Nanobody design against antitoxin HicB

The target is antitoxin HicB from an Actinomycetes bacterium: MKRRVWEATARQVGKFWYIQIEGVRGSTQGRSVKEIDVMVRDYISIMTETAPDSFDVNMQLLLPDDVAATLKRAGELRDIADTARKEAAAESRRAAKALRASGLTVRDIGAALGVSFQRAHQLVRG

The starting nanobody, numbered sequentially along its chain, is: QVQLVESGGGSVQAGGSLRLSCAASGQTSSLQMMGWFRQAPGKEREGVAALFLIKGRAYYADSVKGRFTVSLDNAKNTVYLQMNSLKPEDTALYYCAARKSYFRWSSDEELYNYWGQGTQVTVSA

A model of the two together, with the target as the first chain:
Amino acid sequence: MKRRVWEATARQVGKFWYIQIEGVRGSTQGRSVKEIDVMVRDYISIMTETAPDSFDVNMQLLLPDDVAATLKRAGELRDIADTARKEAAAESRRAAKALRASGLTVRDIGAALGVSFQRAHQLVRG
Amino acid sequence: QVQLVESGGGSVQAGGSLRLSCAASGQTSSLQMMGWFRQAPGKEREGVAALFLIKGRAYYADSVKGRFTVSLDNAKNTVYLQMNSLKPEDTALYYCAARKSYFRWSSDEELYNYWGQGTQVTVSA
């Protein structure tokens, strides 16, 4: 049995969160994130005449535009860092393999690259 | 804007009945909830009953359950509070209130956007 998933959007105005649900007319509200979860399920249940535990709710909290922009930038920087980490690992692997081909032991490769013996072993084999 | 006008208050002896009316006018199509509050002398205003207009779901304070009934005349945009088995402690100024968003039962006045002027109910022993 597939459960219906409702898409809900919550926006804070003053001390209240206002919630609209895609496909359900009108709105509901709550005073806290905990309360809006309860209120959204209650509202969907009453409007669709279904049990409140018979469906799932995907809640999106809408942040003020300046906060949203800041969080988006933080995510972009995180993605750049992840890419840089992967590229650094690839370069380290290339270096380890070159040193191995030159005749260094795995232990000496670890010392040269500043990594553990076990990490050096991974880099040479990868 | 929405305007709310209560009527039907008065004096009765304990055990009697009264029916209060609250007529809504103005931009009433956006209303989702209407309810009743009361304030006894020297006390804070408290919630009595509420009605979710779309589904007709009624909510009541524990102190009035089984004695009071809230209902809607959709054609007249009027909510009623039928008060039976009245007690002296039901003596209060009764207010109609309304709001544009659904909220399950709460006696929190800040949730309500529109208020009437009140109608007096007096229950003598």

Every structure and binding outcome here is a computed prediction rather than a measurement.

1. The mutant modeled here is F103Y, and it appears to enhance binding. In the binder's CDR3, F103 rests against target Q29, E35 and M39. Tyrosine keeps those contacts and adds hydrogen bonds to target R31 and E35, while binder R104 gains a salt bridge to E35. The hydroxyl probably suits the charged rim of this patch. The mutant becomes the baseline, the best design so far, on which further substitutions are made.

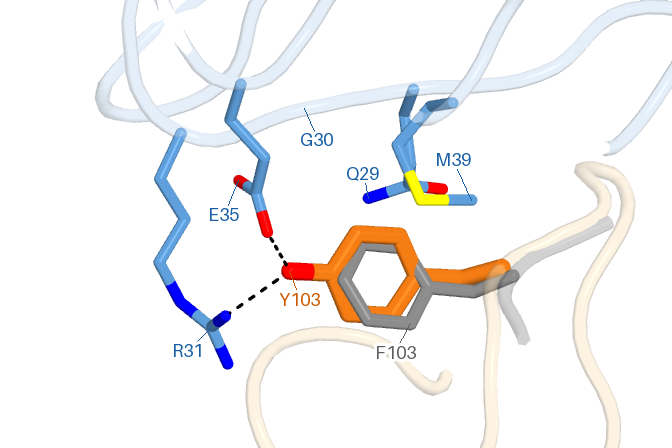
F103Y is shown beside target Q29, R31, E35 and M39, with the old side chain gray, the new one orange and target residues blue. Throughout, dashed lines are the polar contacts of just the one model drawn; the text counts only contacts that most of the models share.

2. With R104T/D108V/L111I, binding is expected to fall far below the baseline. These CDR3 substitutions remove the charges behind two pairings, binder R104 with target E35 and binder D108 with target R31, and reshape the side chain lying on target F16 and Q29. No reliable bound arrangement emerges. Losing the salt bridges is a plausible cause, but the individual effects cannot be separated. The baseline stays.

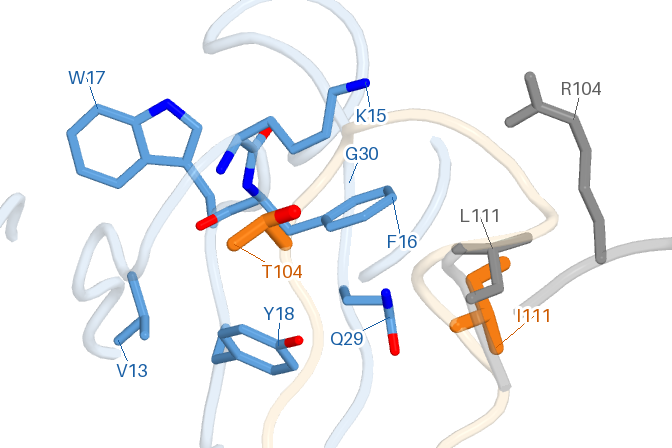
R104T and L111I are laid onto the earlier design's pose, near target K15, F16, Y18 and Q29.

3. The takeaway for Y102A is that predicted binding deteriorates sharply. Binder Y102, in CDR3, pairs its backbone with target S27 and Q29, lies against T28 and the helix residues M39, D42, Y43 and I46, and hydrogen bonds to D42. The alanine mutant cannot be placed with confidence, which suggests that the ring anchors the loop between the target's strand and helix. Y102 is retained.

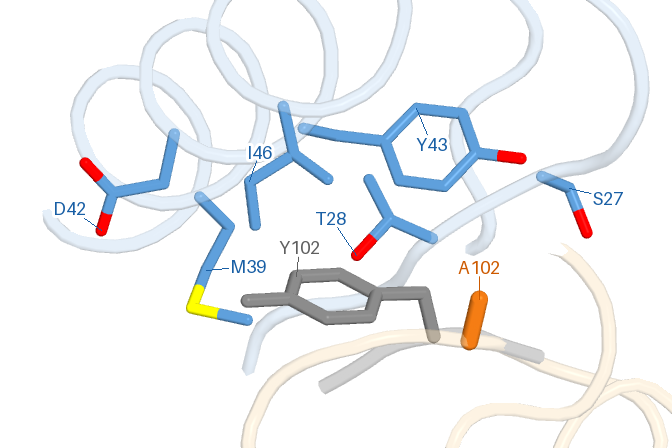
Y102A is shown among target S27, T28, M39, D42, Y43 and I46.

4. Modeled next is F52L, which appears to enhance binding greatly. In CDR2, F52 contacts target Y43, I46 and M47, whereas leucine only grazes I46. Elsewhere, binder Q32 picks up contact with target G26, and binder E110 forms a salt bridge to target R31. The reduced local contact does not explain the gain, though a smaller side chain may let the rest of the binder settle better. L52 joins the baseline.

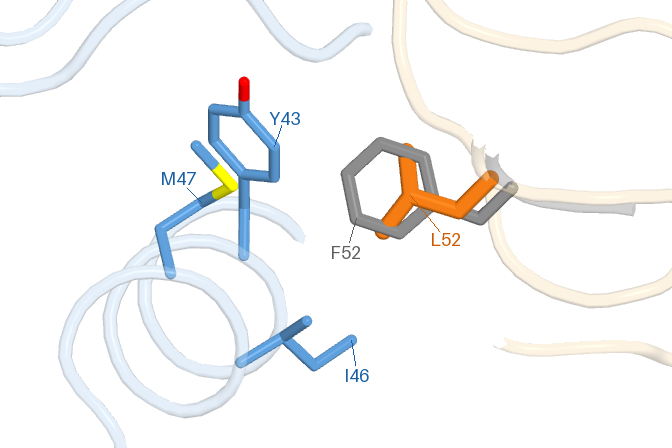
F52L is shown facing target Y43, I46 and M47.

5. Once R104Y is introduced, binding is expected to decrease relative to the baseline. Tyrosine still touches target M39 but replaces the salt bridge to E35 with a hydrogen bond. Binder Q32 and S101 also lose their bonds to the backbone of target S27, and Q32 leaves target G26. A positive charge seems the better partner for this acidic part of the helix, and R104 stays.

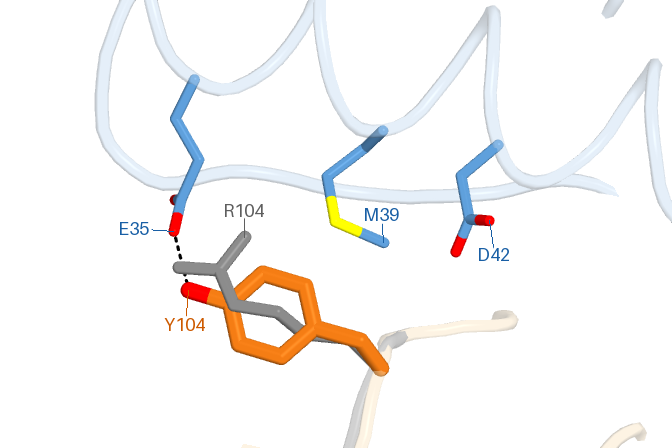
R104Y is shown with target E35, M39 and D42.

6. For N113D, the prediction is that binding holds about steady. Neither asparagine nor aspartate makes a lasting target contact from this CDR3 position, so the added charge probably has little to act on. The substitution is not carried forward.

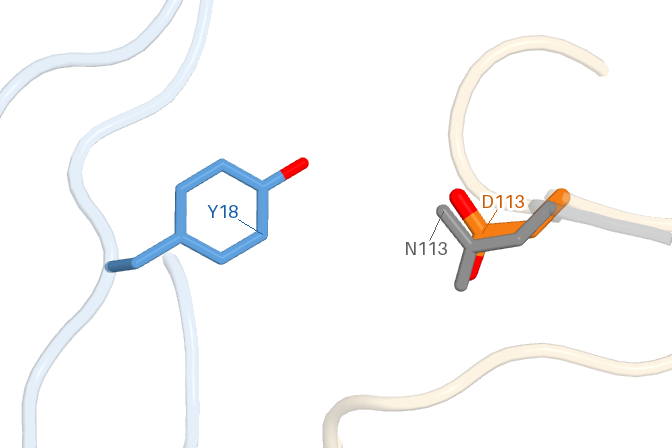
N113D is shown with target Y18.

7. The mutant in this case is Q32N/S101A, and it appears to enhance modeled binding. In CDR1, the shorter N32 keeps the hydrogen bonds to target Y43 and the S27 backbone but gives up G26. In CDR3, A101 sheds serine's hydrogen bonds to target S27 and T28 while remaining against Y18, T28 and Q29. Binder L52 now reaches target Y43. Close fit may matter more here than serine's polar contacts, although neither substitution is tested alone. Both enter the baseline.

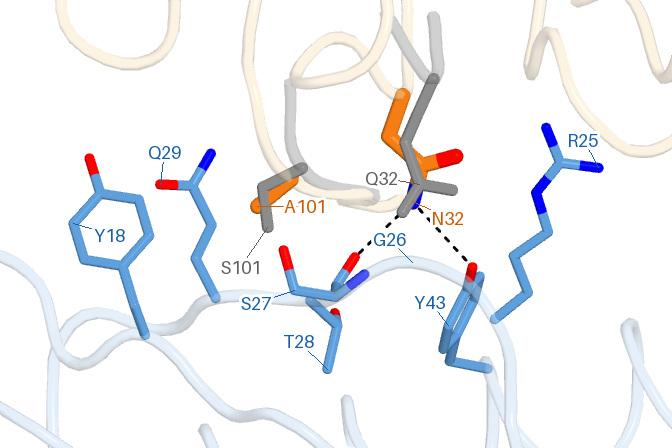
Q32N and S101A are shown near target Y18, G26, S27, T28, Q29 and Y43.

8. With Y59F, binding is expected to stay roughly level with the baseline. Binder Y59, in CDR2, only brushes target I46, and phenylalanine has no persistent contact. The hydroxyl seems to matter little at this edge of the interface. The baseline keeps Y59.

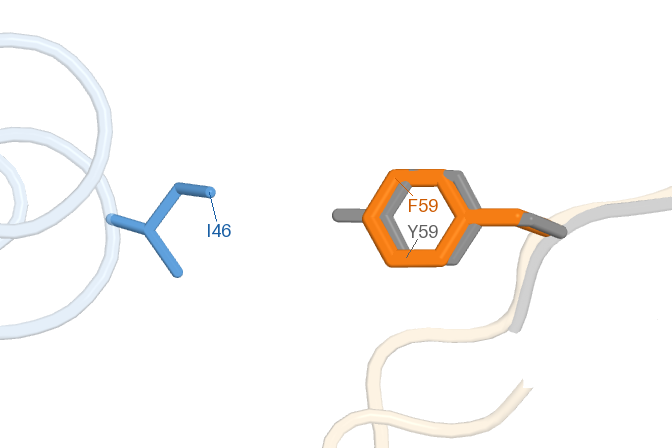
Y59F is shown with target I46.

9. The takeaway for Y102W/Y103D is a large deterioration in predicted binding. W102 covers the same target residues as tyrosine but loses the hydrogen bond to D42 and the backbone pairing with Q29. Binder D103 hydrogen bonds to target Q29 and still touches M39, yet no longer engages E35. An oversized ring and an acid near the target's acidic helix could each contribute. Both tyrosines stay.

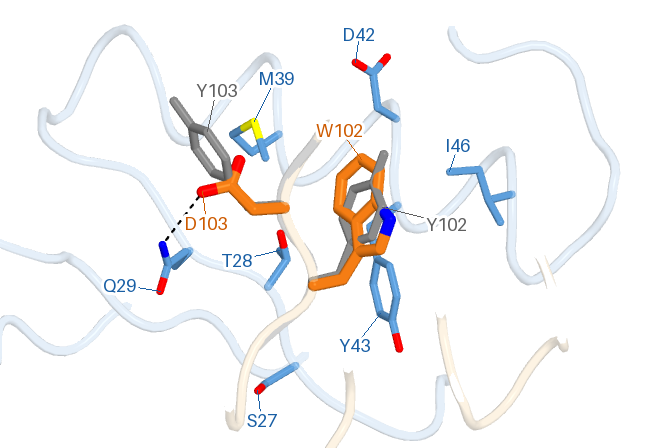
Y102W and Y103D are shown against target S27, Q29, M39, D42, Y43 and I46.

10. Modeled here is R99A/E109T/L111I, which appears to enhance binding. Within CDR3, position 99 has only marginal contact with target Q29 before and after, and position 109 has no consistent partner. I111 keeps leucine's contacts with target F16 and Q29 and adds a backbone hydrogen bond to Q29. Binder A101 also gains a backbone hydrogen bond to target Q29 and contact with S27. The loop may sit closer along the target's strand, though no single substitution can take the credit. All three are carried forward.

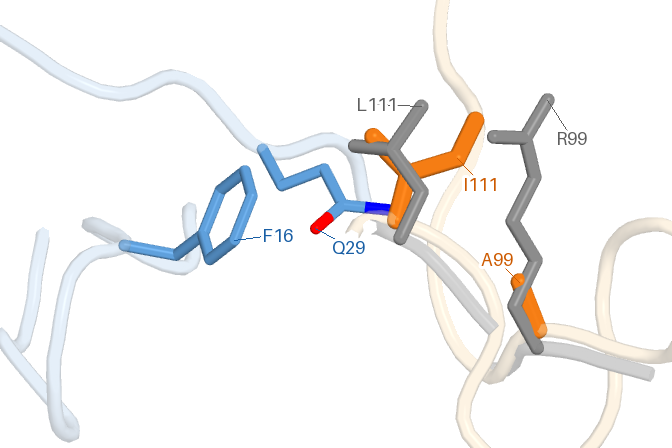
R99A and L111I are shown beside target F16 and Q29.

11. Once R57P/Y102Q is introduced, binding is expected to drop steeply. In the baseline, R57 of CDR2 leans on target I46, and binder Y102 spans the strand and helix. The mutant has no dependable pose. Glutamine lacks the broad aromatic surface and proline may distort CDR2, so either could be responsible. Neither is kept.

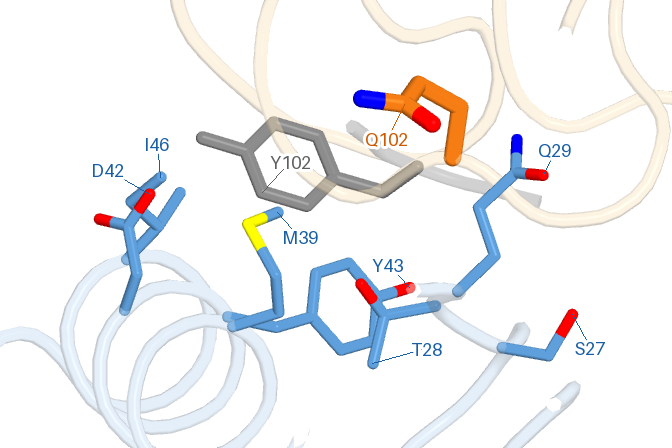
Y102Q is laid onto the earlier design's pose, among target T28, M39, D42, Y43 and I46.

12. For Y103N/D108T, predicted binding deteriorates severely. N103 still touches target Q29 and M39 but loses E35, and T108 trades the salt bridge to target R31 for a glancing contact. Binder A101 and Y102 lose their backbone hydrogen bonds to target Q29. A new salt bridge from binder R104 to target D42 apparently cannot compensate. The original side chains may together help hold CDR3 along the strand, and the baseline is unchanged.

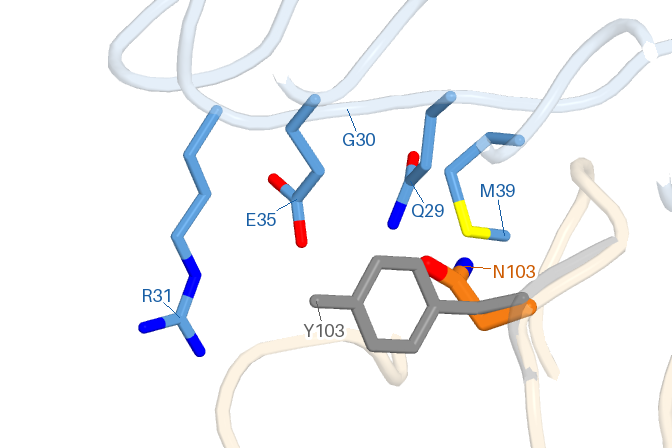
Y103N is shown with target Q29, R31, E35 and M39.

13. The mutant modeled in this case is Y102I/I111D, and it appears to impair binding greatly. Isoleucine removes the ring and hydroxyl that meet the target helix, while aspartate puts a charge where binder I111 lies on target F16. Both look chemically unfavorable, but no trustworthy complex is predicted and their shares are unknown. The mutant is set aside.

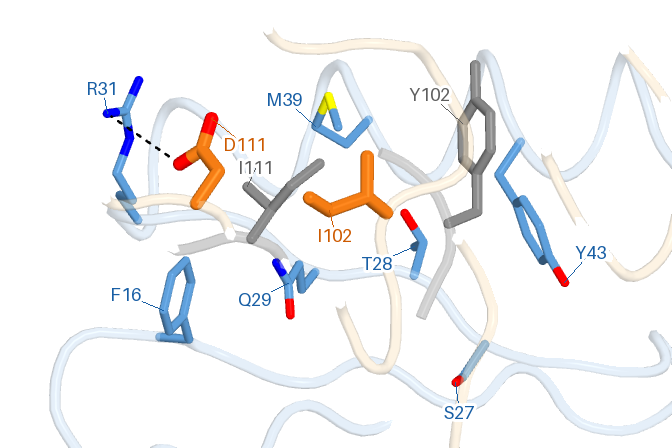
Y102I and I111D are shown near target F16, T28, Q29, M39 and Y43.

14. With K55R/A99G/Y102R, binding is expected to be far weaker than the baseline. Binder K55, in CDR2, lies along target I46 and M47 and forms a salt bridge with E49, and arginine preserves its charge. Glycine may loosen CDR3, and R102 brings a charge into tyrosine's largely hydrophobic site. That is a likely culprit given Y102A, but it is not isolated, and the mutant's placement is too uncertain to assign contacts. The baseline stands.

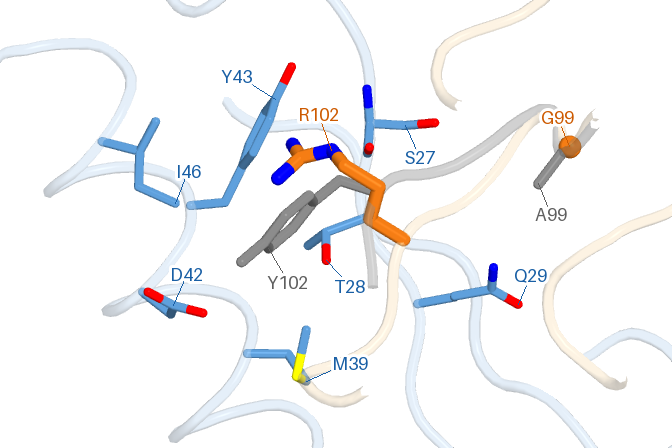
A99G and Y102R are laid onto the earlier design's pose, near target Q29, M39, D42, Y43 and I46.

15. The takeaway for A101V is that predicted binding deteriorates sharply. Alanine fits against target Y18, S27, T28 and Q29, whereas valine retains only T28 and Q29 and loses the backbone hydrogen bond. Binder I111 also disengages from target Q29. The branched side chain probably props the loop away from the strand, so A101 stays.

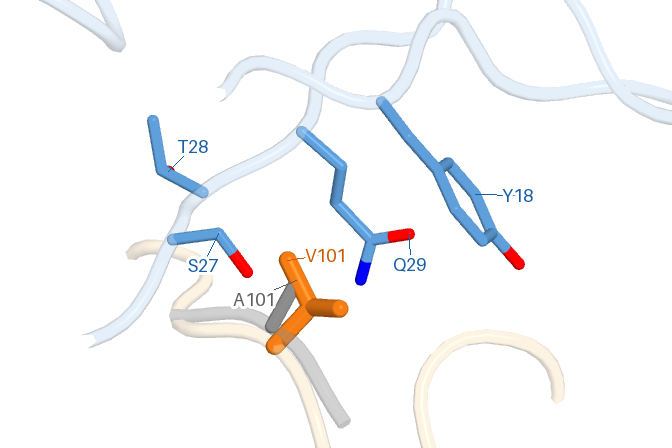
A101V is shown against target Y18, S27, T28 and Q29.

16. Modeled next is Y102V, which appears to impair binding severely. Valine is hydrophobic, but it cannot replace tyrosine's hydrogen bond to target D42 and is probably too short to span T28, M39, Y43 and I46. As with alanine, no convincing bound pose results. Y102 is kept.

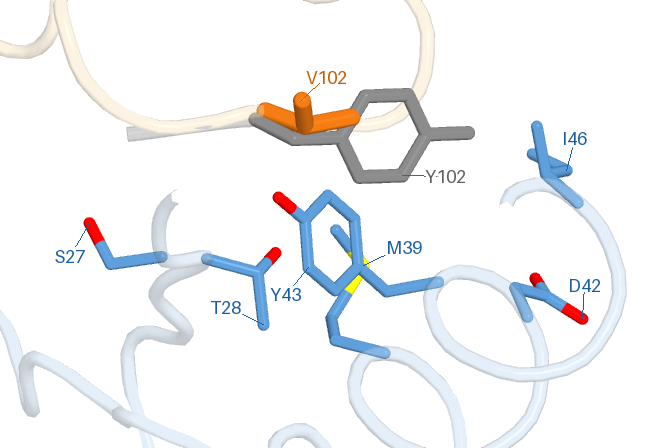
Y102V is shown among target T28, M39, D42, Y43 and I46.

17. Once L52F/R104P/I111L is introduced, binding is expected to decrease. F52 regains target I46 and M47, and L111 adds contact with target R31. P104 stays on target M39 but loses the E35 salt bridge, while binder Y102 loses its contact with target M39 and its hydrogen bond to D42. The result agrees with the earlier single substitutions at 52 and 104, without showing which matters more. The baseline is retained.

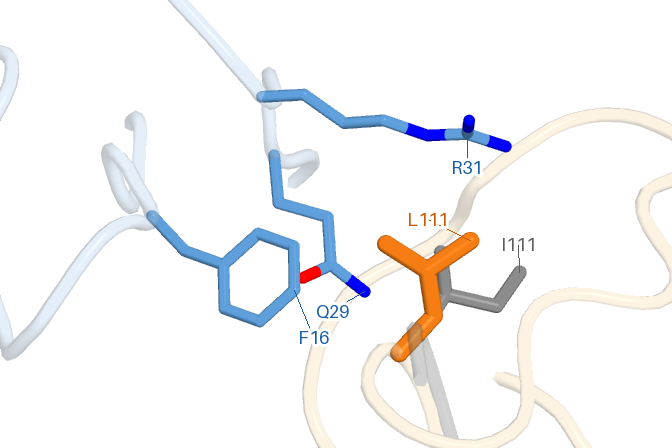
I111L is shown beside target F16, Q29 and R31.

18. For Y103T, the prediction is a large loss of binding. Threonine merely skims target Q29 and M39 and makes no bond to E35. Binder R104 switches its salt bridge from target E35 to D42, and binder I111 loses its hold on target Q29. Tyrosine's reach seems to organize the neighboring contacts as well as supply its own, and Y103 stays.

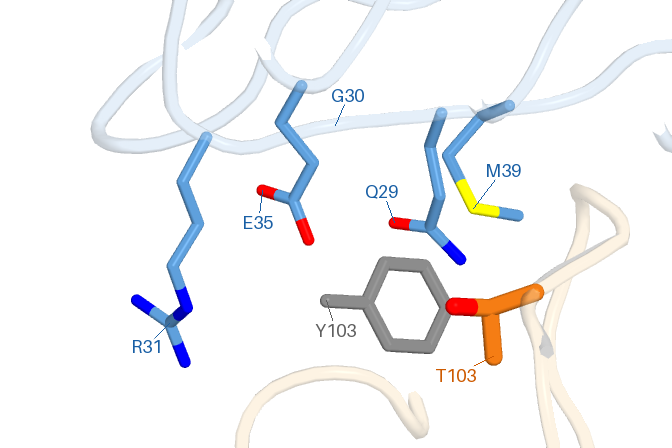
Y103T is shown with target Q29, R31, E35 and M39.

The best design overall is mutant 10, which carries Q32N/F52L/R99A/S101A/F103Y/E109T/L111I and is predicted to bind far better than the start: QVQLVESGGGSVQAGGSLRLSCAASGQTSSLNMMGWFRQAPGKEREGVAALLLIKGRAYYADSVKGRFTVSLDNAKNTVYLQMNSLKPEDTALYYCAAAKAYYRWSSDTEIYNYWGQGTQVTVSA

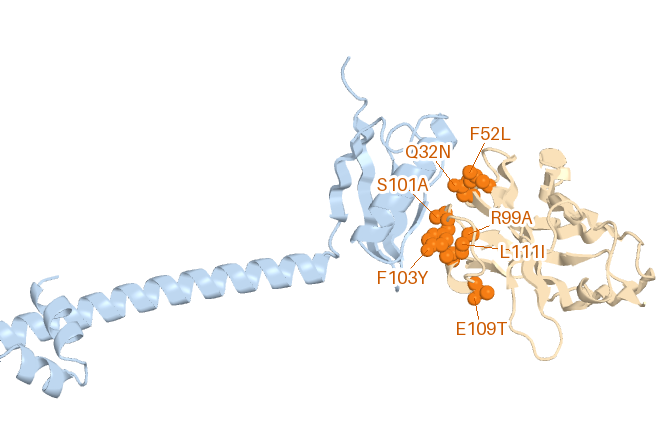
The whole final complex is shown with the target pale blue, the binder pale orange and side chains that differ from the start as orange spheres.

The predictions favor a binder whose CDR3 backbone runs along target S27 to Q29 while its side chains reach the adjacent helix. Binder Y102 is central, offering a ring to target M39, Y43 and I46 and a hydrogen bond to D42. Position 103 does best with tyrosine, which covers target Q29 and M39 and bonds to E35, and position 101 with something as small as alanine. Around this core, the favored design pairs binder R104 with target E35, binder D108 with target R31, and binder E110 with target K15 and R31, and sets hydrophobic I111 on target F16. Of these surrounding positions, only 104 is tested alone.

Outside CDR3, the predictions prefer leucine to phenylalanine at binder position 52. The best design also has an amide at 32 for target S27 and Y43, and keeps binder I54, K55 and R57 around target I46 and M47, though their separate value is untested. The substitutions tried at 59 and 113 make little predicted difference. The predictions argue against replacing Y102, putting a branched residue at 101, shortening 103 or removing the positive charge at 104.